# Side-chain replacements in a minibinder against MtrA

The starting design is an 86-residue helical minibinder, modelled with its third helix lying along the DNA-binding response regulator MtrA from Chloroflexota. Every structure and every verdict on binding here comes from computation, not from experiment.

Target sequence: MSRLGNGTDRLRVLIIHPNLETGERLVRSAIQAGHAAHYAPDLRGVLALITRAIPDIIVADRGWLERNGRGLFSALRGCSPLPLICPVESVDRDPVWDRLARAVQAFQTWTGGEVMRVGSLVIDHGRKQVIWRGQPVQLPPLQFKILTVLARRAGQVVSHADLVREVWGIEADDPEARELLKVHIRQIRKRLGLDPERGEVLVSVRGFGYMLTSPEEEG

Starting design: MTPEDLREFLRRIQAMMREGRSLDEILREVRRFLRRFYGDVFKSEEEVREVARIVVMNMLLQFLAFGSYPPEVRRHLRRMVERLSR

Backbone model:
């Protein structure tokens, strides 16, 4: 049986190593363990990758971390949850991926906040799990992050531009932000099984943005 | 576990690191917390010990990145990170 018999345990791994051969070996090791992995040789590459998606874990050369740790942590400021950092000293051994995955589980709970509830919607930030009306729902990382941002401001409208900034880390004007969000919001509603006419827990506020809210009569 | 339980624990660990407490003391506190509140997640004492080392290292890295401490305390924190990453 595959070590990843549960898809919710798959990690997003960022590998930082100045030596390309070592970086590629670590990527292969992570992929063989069933994880998604990307390589960056320097801080500029790290910034580019983090803008696209926040990793669960960063496996980084110890020497590089000693020289660049302040820059790395500055780049990670405001991430929620924070990635787990795993220094590596030697090319002799691959990470013990099972141990790291369990550590990520605890660490993300501690740095990423608590379980959030908006009516029948439950977002377990530590497990990256969504439950709607008692049913587990699998969401891609960006869609999970969209829900998390909205849930932190439950009952408040989050503008299109603000939501794109927090989820993608970019500035976009309102037409651009609306276009980026449109497909993802539709997919979130589909995956949750929401009534397309009512919107239920995920409400479009025309001309302003989106909101997670719980009508009392439904809750 | 309540959100207050977690905040109190994190404050305690941060205070211990600021005070320059030993790595063994800090690991013992983290293991105690893991056993009390994560017993269903971590099924063996070996797992609790392994995870405690990893998460303490990450707390130390953040402390070193963002904290301001006397040089001897900073050296002590760096030494603890080195010990944990072997």

At one end of binder helix 3, E47 and E50 form salt bridges with target R102 and R99, respectively. In the middle, binder I54, M57 and N58 lie against the target strand that carries L84, I85 and P87. Farther along, binder L61, A65 and F66 meet target F73. Side chains from binder helices 1, 2 and 3 gather around target W110, while S85 of helix 4 hydrogen-bonds to target R62.

Each round makes one replacement in the baseline, meaning the best design so far, and is judged against it.

## Round 1: V55W

Binder V55, on helix 3, rests against target W110. With tryptophan in its place, computed binding goes down. The variant has no reliable pose, so its contacts are unknown, but an indole ring may be too bulky for the space that valine fills. V55 stays.

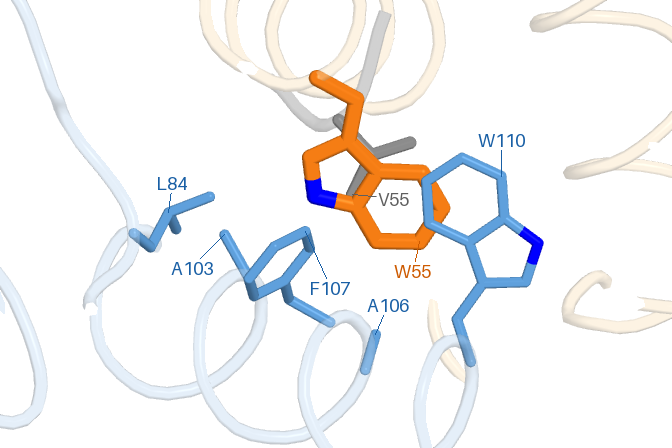
V55W near target A103, F107 and W110, with the old side chain in gray, the new one in orange and target residues in blue. These views use one predicted model apiece and draw its polar contacts as dashes; the description keeps to bonds found in a majority of the models.

## Round 2: N58F

Binder N58, midway along helix 3, touches target L84, I85 and F107 and hydrogen-bonds to the I85 backbone. The phenylalanine variant is predicted to bind far more weakly and is set aside. Its placement on the target is uncertain. Phenylalanine cannot replace the amide's hydrogen bond, and its ring probably crowds the target strand.

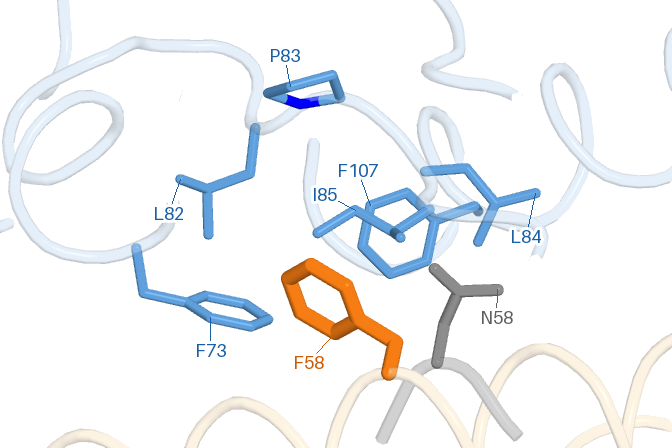
N58F beside target L84, I85 and F107.

## Round 3: M57Y

Tyrosine replaces binder M57, a helix 3 residue that leans on target P87. The modelled interaction gets stronger, and M57Y enters the baseline.

Y57 meets the same proline, while binder E50 loses its salt bridge to target R99. Aromatic rings often stack well against proline, so a better fit to the same partner may outweigh that loss.

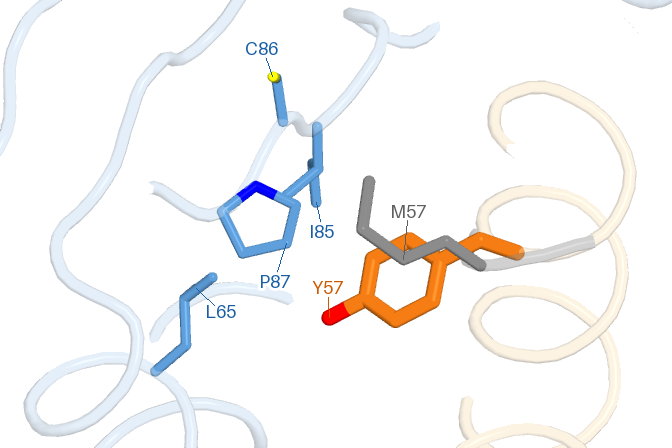
M57Y with target L65, I85, C86 and P87.

## Round 4: N58F

Phenylalanine is now tried next to Y57, in a baseline where binder N58 still contacts target L84, I85 and F107 and bonds to the I85 backbone. Computed binding again drops sharply, and N58 is kept. No dependable pose emerges, which suggests that the new neighbor does nothing to accommodate a ring here.

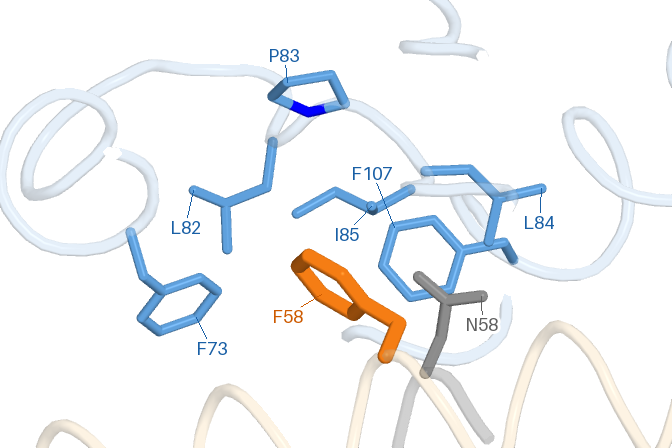
N58F in the Y57 background, near target L84, I85 and F107.

## Round 5: Y38H

On helix 2, binder Y38 sits against target A106 and W110 and hydrogen-bonds to the latter. Histidine leaves computed binding about level, so the baseline stands. H38 touches target T109 instead, and binder V30 comes into contact with target W110. These new contacts may offset the ones given up.

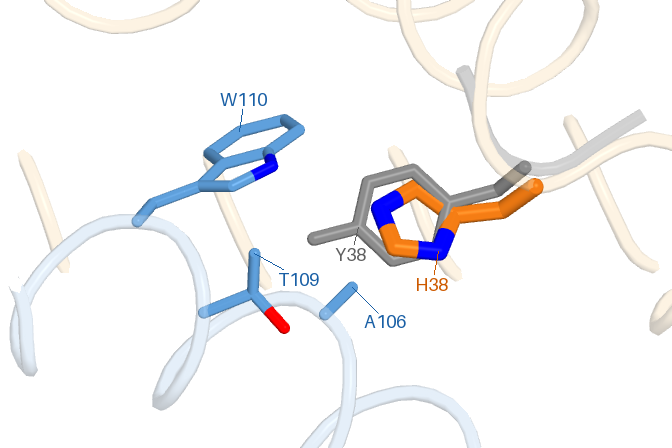
Y38H among target A106, T109 and W110.

## Round 6: L34S

Binder L34, also on helix 2, belongs to the hydrophobic group around target W110. Replacing it with serine is computed to be unfavorable, and leucine remains.

S34 hydrogen-bonds to target W110, but the pose shifts. Binder Q62 reaches target F73, while binder Y38 loses its contact with target A106 and its bond to W110, and binder V41 leaves target R102. The new hydrogen bond apparently does not repay the lost packing and the disturbance nearby.

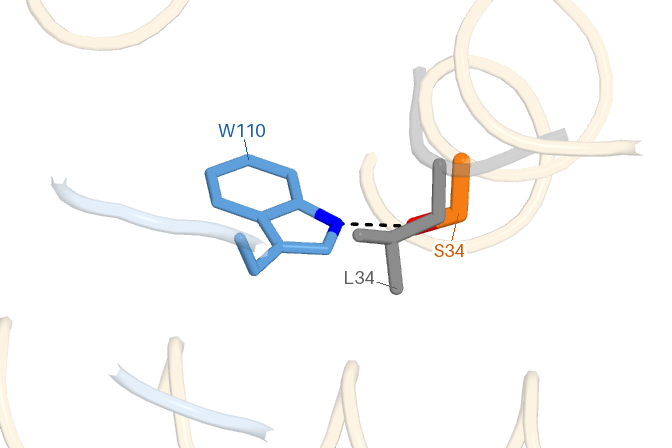
L34S at target W110, with the old binder laid onto the new pose.

## Round 7: V51L

Binder V51 faces target R99 and A103 from helix 3. When it grows to leucine, the modelled interaction gets weaker, and the replacement is dropped. L51 keeps only the contact with target A103. The likely reason is a close approach between the two helices, which suits a compact side chain better than a longer one.

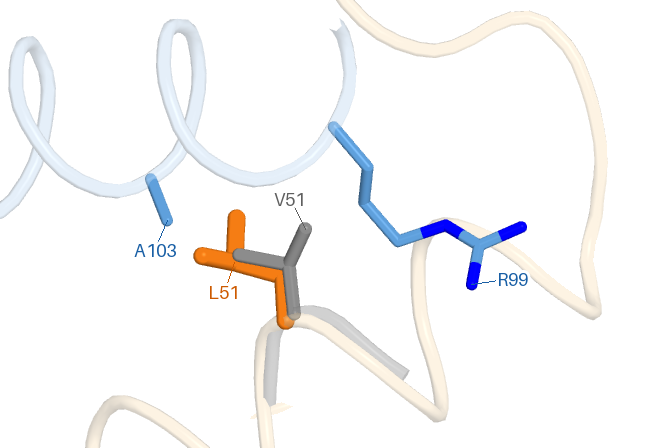
V51L opposite target R99 and A103.

## Round 8: I54M

In the current baseline, binder I54 on helix 3 contacts target L84. The methionine variant is predicted to bind about equally well, and I54 is retained. M54 reaches target L100 and A103 as well as L84. The wider contact brings no clear benefit, perhaps because a flexible chain costs more to hold in place.

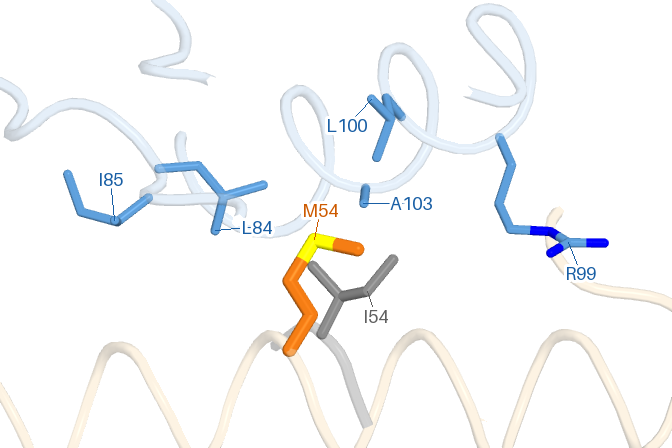
I54M near target L84, L100 and A103.

## Round 9: N58M

Methionine takes the place of binder N58, whose side chain lies against target L84, I85 and F107 and bonds to the I85 backbone. Computed binding goes down, leaving the baseline as it is.

M58 keeps those neighbors and adds target F73 and L82, but the hydrogen bond is gone. Elsewhere, binder Y38 bonds to target T109, and binder I54 and Y57 reach target C86 and L65, respectively. Binder L61 parts from target I85, as does binder Q62 from target L82. Extra hydrophobic contact seems a poor substitute for satisfying a polar backbone group.

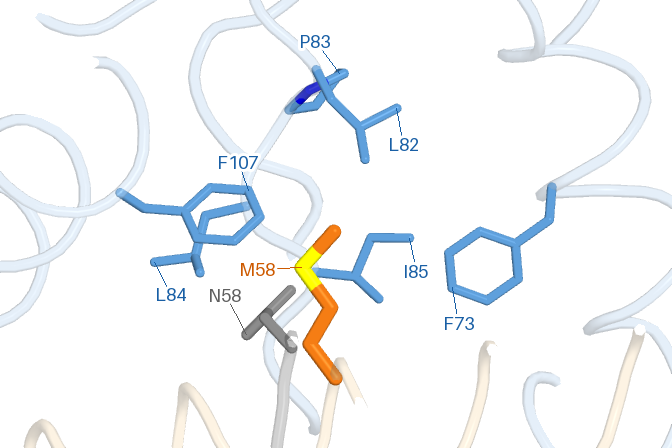
N58M surrounded by target F73, L82, L84, I85 and F107.

## Round 10: N58Y

Tyrosine offers a ring and a hydroxyl in place of binder N58, the amide that bonds to target I85 beside L84 and F107. The replacement is computed to be strongly unfavorable and is not kept.

The variant cannot be placed with confidence. Taken together, the results at this position suggest that losing the backbone hydrogen bond is costly, and that a rigid ring adds crowding that flexible methionine can partly avoid.

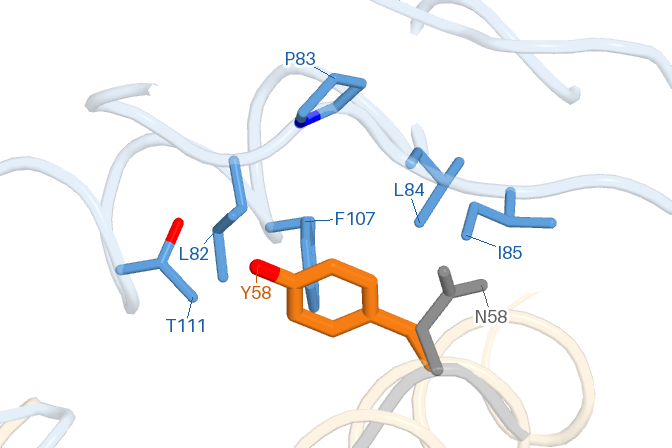
N58Y near target L84, I85 and F107, with the variant laid onto the earlier design's pose.

## Round 11: L10R

Binder L10, on helix 1, only grazes target W110. With arginine here, the design is predicted to bind more tightly, and L10R joins M57Y in the baseline.

R10 lies against target W110, E114 and G126 and hydrogen-bonds to the G126 backbone. Binder Y38 moves its hydrogen bond from target W110 to T109, binder F33 and L34 lose touch with W110, and binder I54 gains target A103. Arginine probably helps because its long stem can cover the indole while its tip reaches polar groups that leucine cannot bond to.

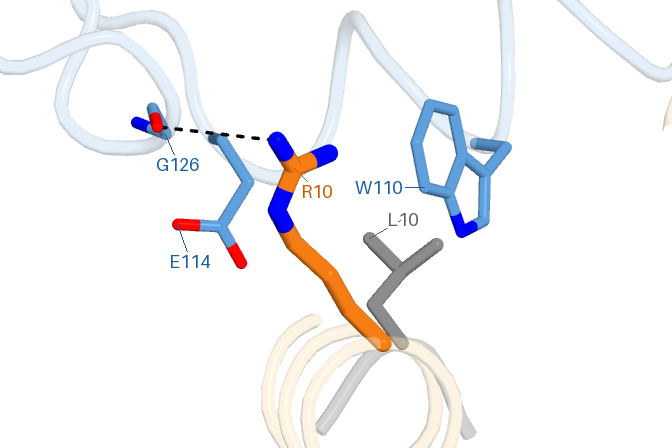
L10R with target W110, E114 and G126.

## Round 12: Q62Y

Binder Q62, on helix 3, touches L82 in a target loop. On replacement with tyrosine, computed binding goes up by a large margin, and the baseline becomes L10R/M57Y/Q62Y.

Y62 settles among target F73, L76, L82, I85 and F107 and hydrogen-bonds to the backbone of target P83. The site appears to suit both parts of tyrosine, with hydrophobic walls for the ring and a backbone partner for the hydroxyl. Binder R10 also gains a bond to the target W110 backbone while leaving E114. Binder I54 and V55 pick up target R99 and F107, respectively, and binder F66 loses target R127.

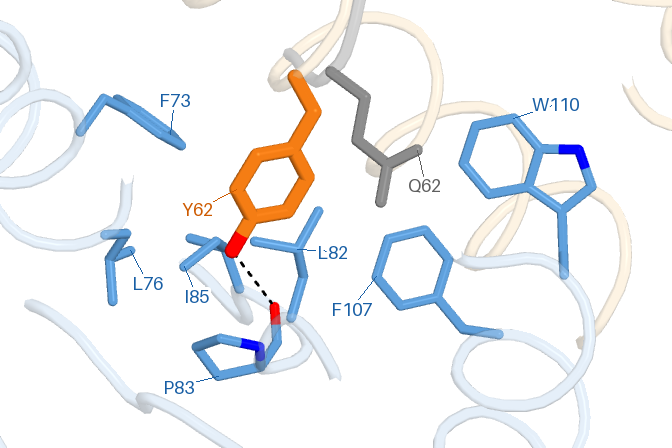
Q62Y among target F73, L76, L82, P83, I85 and F107.

## Round 13: M59I

Binder M59 meets target W110 from helix 3. Isoleucine makes no appreciable difference to the modelled interaction, so M59 stays. I59 touches both target W110 and F107, while binder V55 loses its own contact with F107. One hydrophobic contact seems simply to be traded for another.

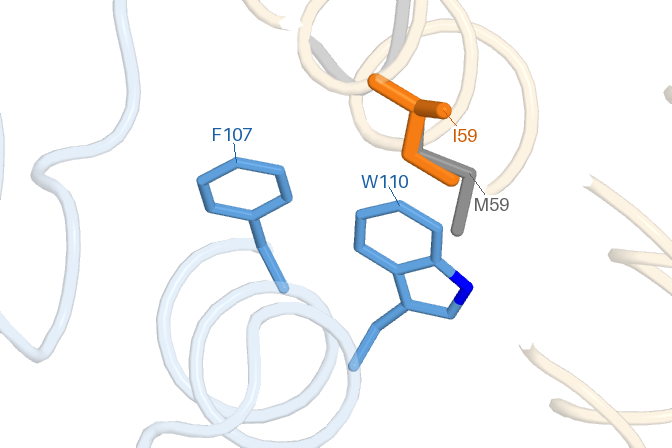
M59I beside target F107 and W110.

## Round 14: L6A

Binder L6, on helix 1, now rests on target T109. Trimming it to alanine is computed to be roughly neutral, and the baseline is unchanged. A6 still touches target T109, although binder V55 slips away from target F107. The outer part of the leucine probably contributes little.

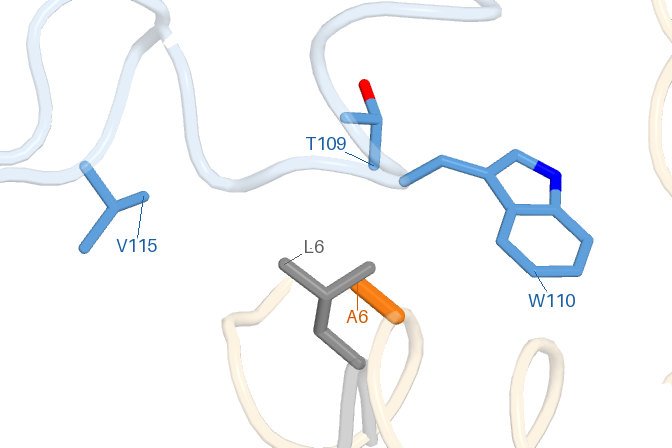
L6A near target T109, W110 and V115.

## Round 15: V51F

Phenylalanine replaces binder V51, which in this baseline contacts target A103. The modelled interaction gets much weaker, and valine is kept.

F51 spreads across target R99, R102 and A103, but binder Y38, F42 and E50 lose their respective contacts with target Q105, R102 and R99. The penalty grows from leucine to phenylalanine, consistent with a tight space where added bulk displaces neighboring contacts.

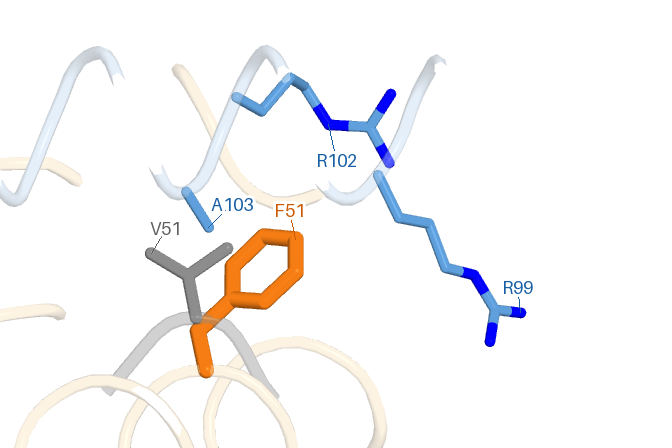
V51F opposite target R99, R102 and A103.

## Round 16: F63E

Binder F63, on helix 3, lies against target W110. With glutamate in its place, computed binding holds about steady, and the replacement is not carried forward. E63 hardly reaches the tryptophan. This position is probably peripheral enough for a charge to stay in water and for the ring to be dispensable.

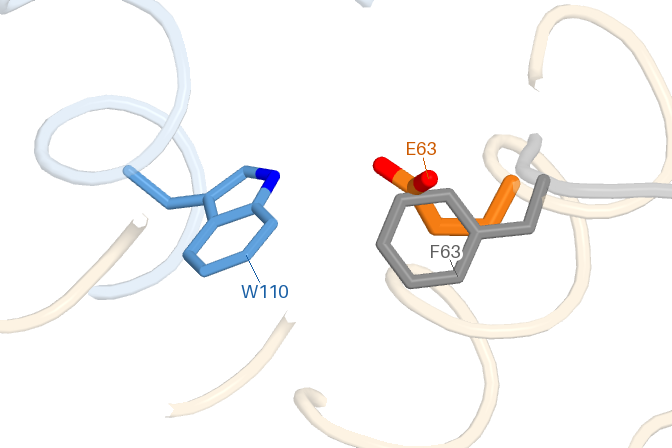
F63E next to target W110.

## Round 17: F42Q

Binder F42, in the loop between helices 2 and 3, leans on target R102. The glutamine variant is predicted to bind much like the baseline, which stays in place.

Q42 makes no lasting contact with the target, and binder Y38 loses target Q105, A106 and its bond to T109. Meanwhile binder F37 takes up target Q105 and A106, and binder I13 meets target W110, which may compensate.

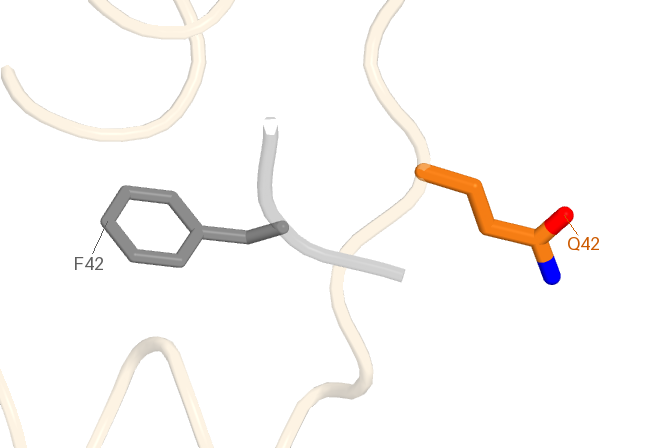
F42Q with the old binder laid onto the new pose and no target residue close enough to be drawn.

## The L10R/M57Y/Q62Y design

The best design overall carries L10R/M57Y/Q62Y. It is predicted to bind far more tightly than the start, and its interface is modelled with confidence.

Final sequence: MTPEDLREFRRRIQAMMREGRSLDEILREVRRFLRRFYGDVFKSEEEVREVARIVVYNMLLYFLAFGSYPPEVRRHLRRMVERLSR

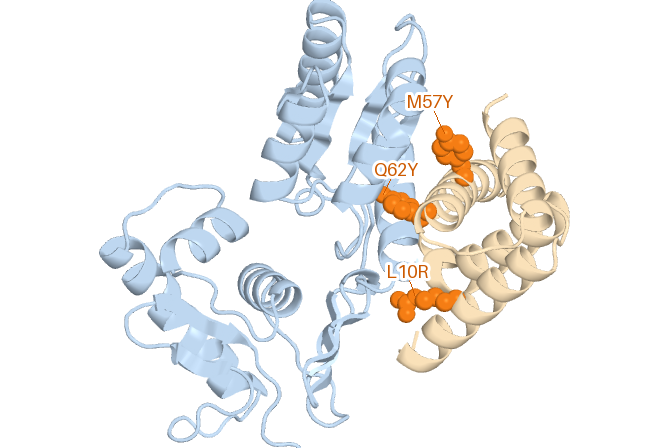
The whole final complex, with the target in pale blue, the binder in pale orange and the side chains of L10R/M57Y/Q62Y as orange spheres.

## What the predictions favor against MtrA

The predictions favor an interface centered on binder helix 3, with side chains that combine packing with hydrogen bonds to the target backbone. Tyrosine at binder position 62 fills the hydrophobic site around target F73, L82 and F107 and bonds to P83. Asparagine at binder position 58 bonds to target I85 and outranks every alternative tried. From helix 1, arginine at position 10 covers target W110 and reaches its backbone. Tyrosine is also preferred to methionine at binder position 57, against target P87.

Compact valines are favored at binder positions 51 and 55, facing target A103 and F107, and leucine is preferred to serine at 34. Binder positions 6, 38, 42, 54, 59 and 63 each tolerate the one replacement tried, without a computed gain.

The predictions argue against added bulk at binder positions 51 and 55, a small polar residue at 34, and giving up the amide at 58, above all for an aromatic ring. A side chain that touches more of this target can still lower computed binding, so each new contact has to be weighed against the hydrogen bonds and neighboring contacts that it displaces.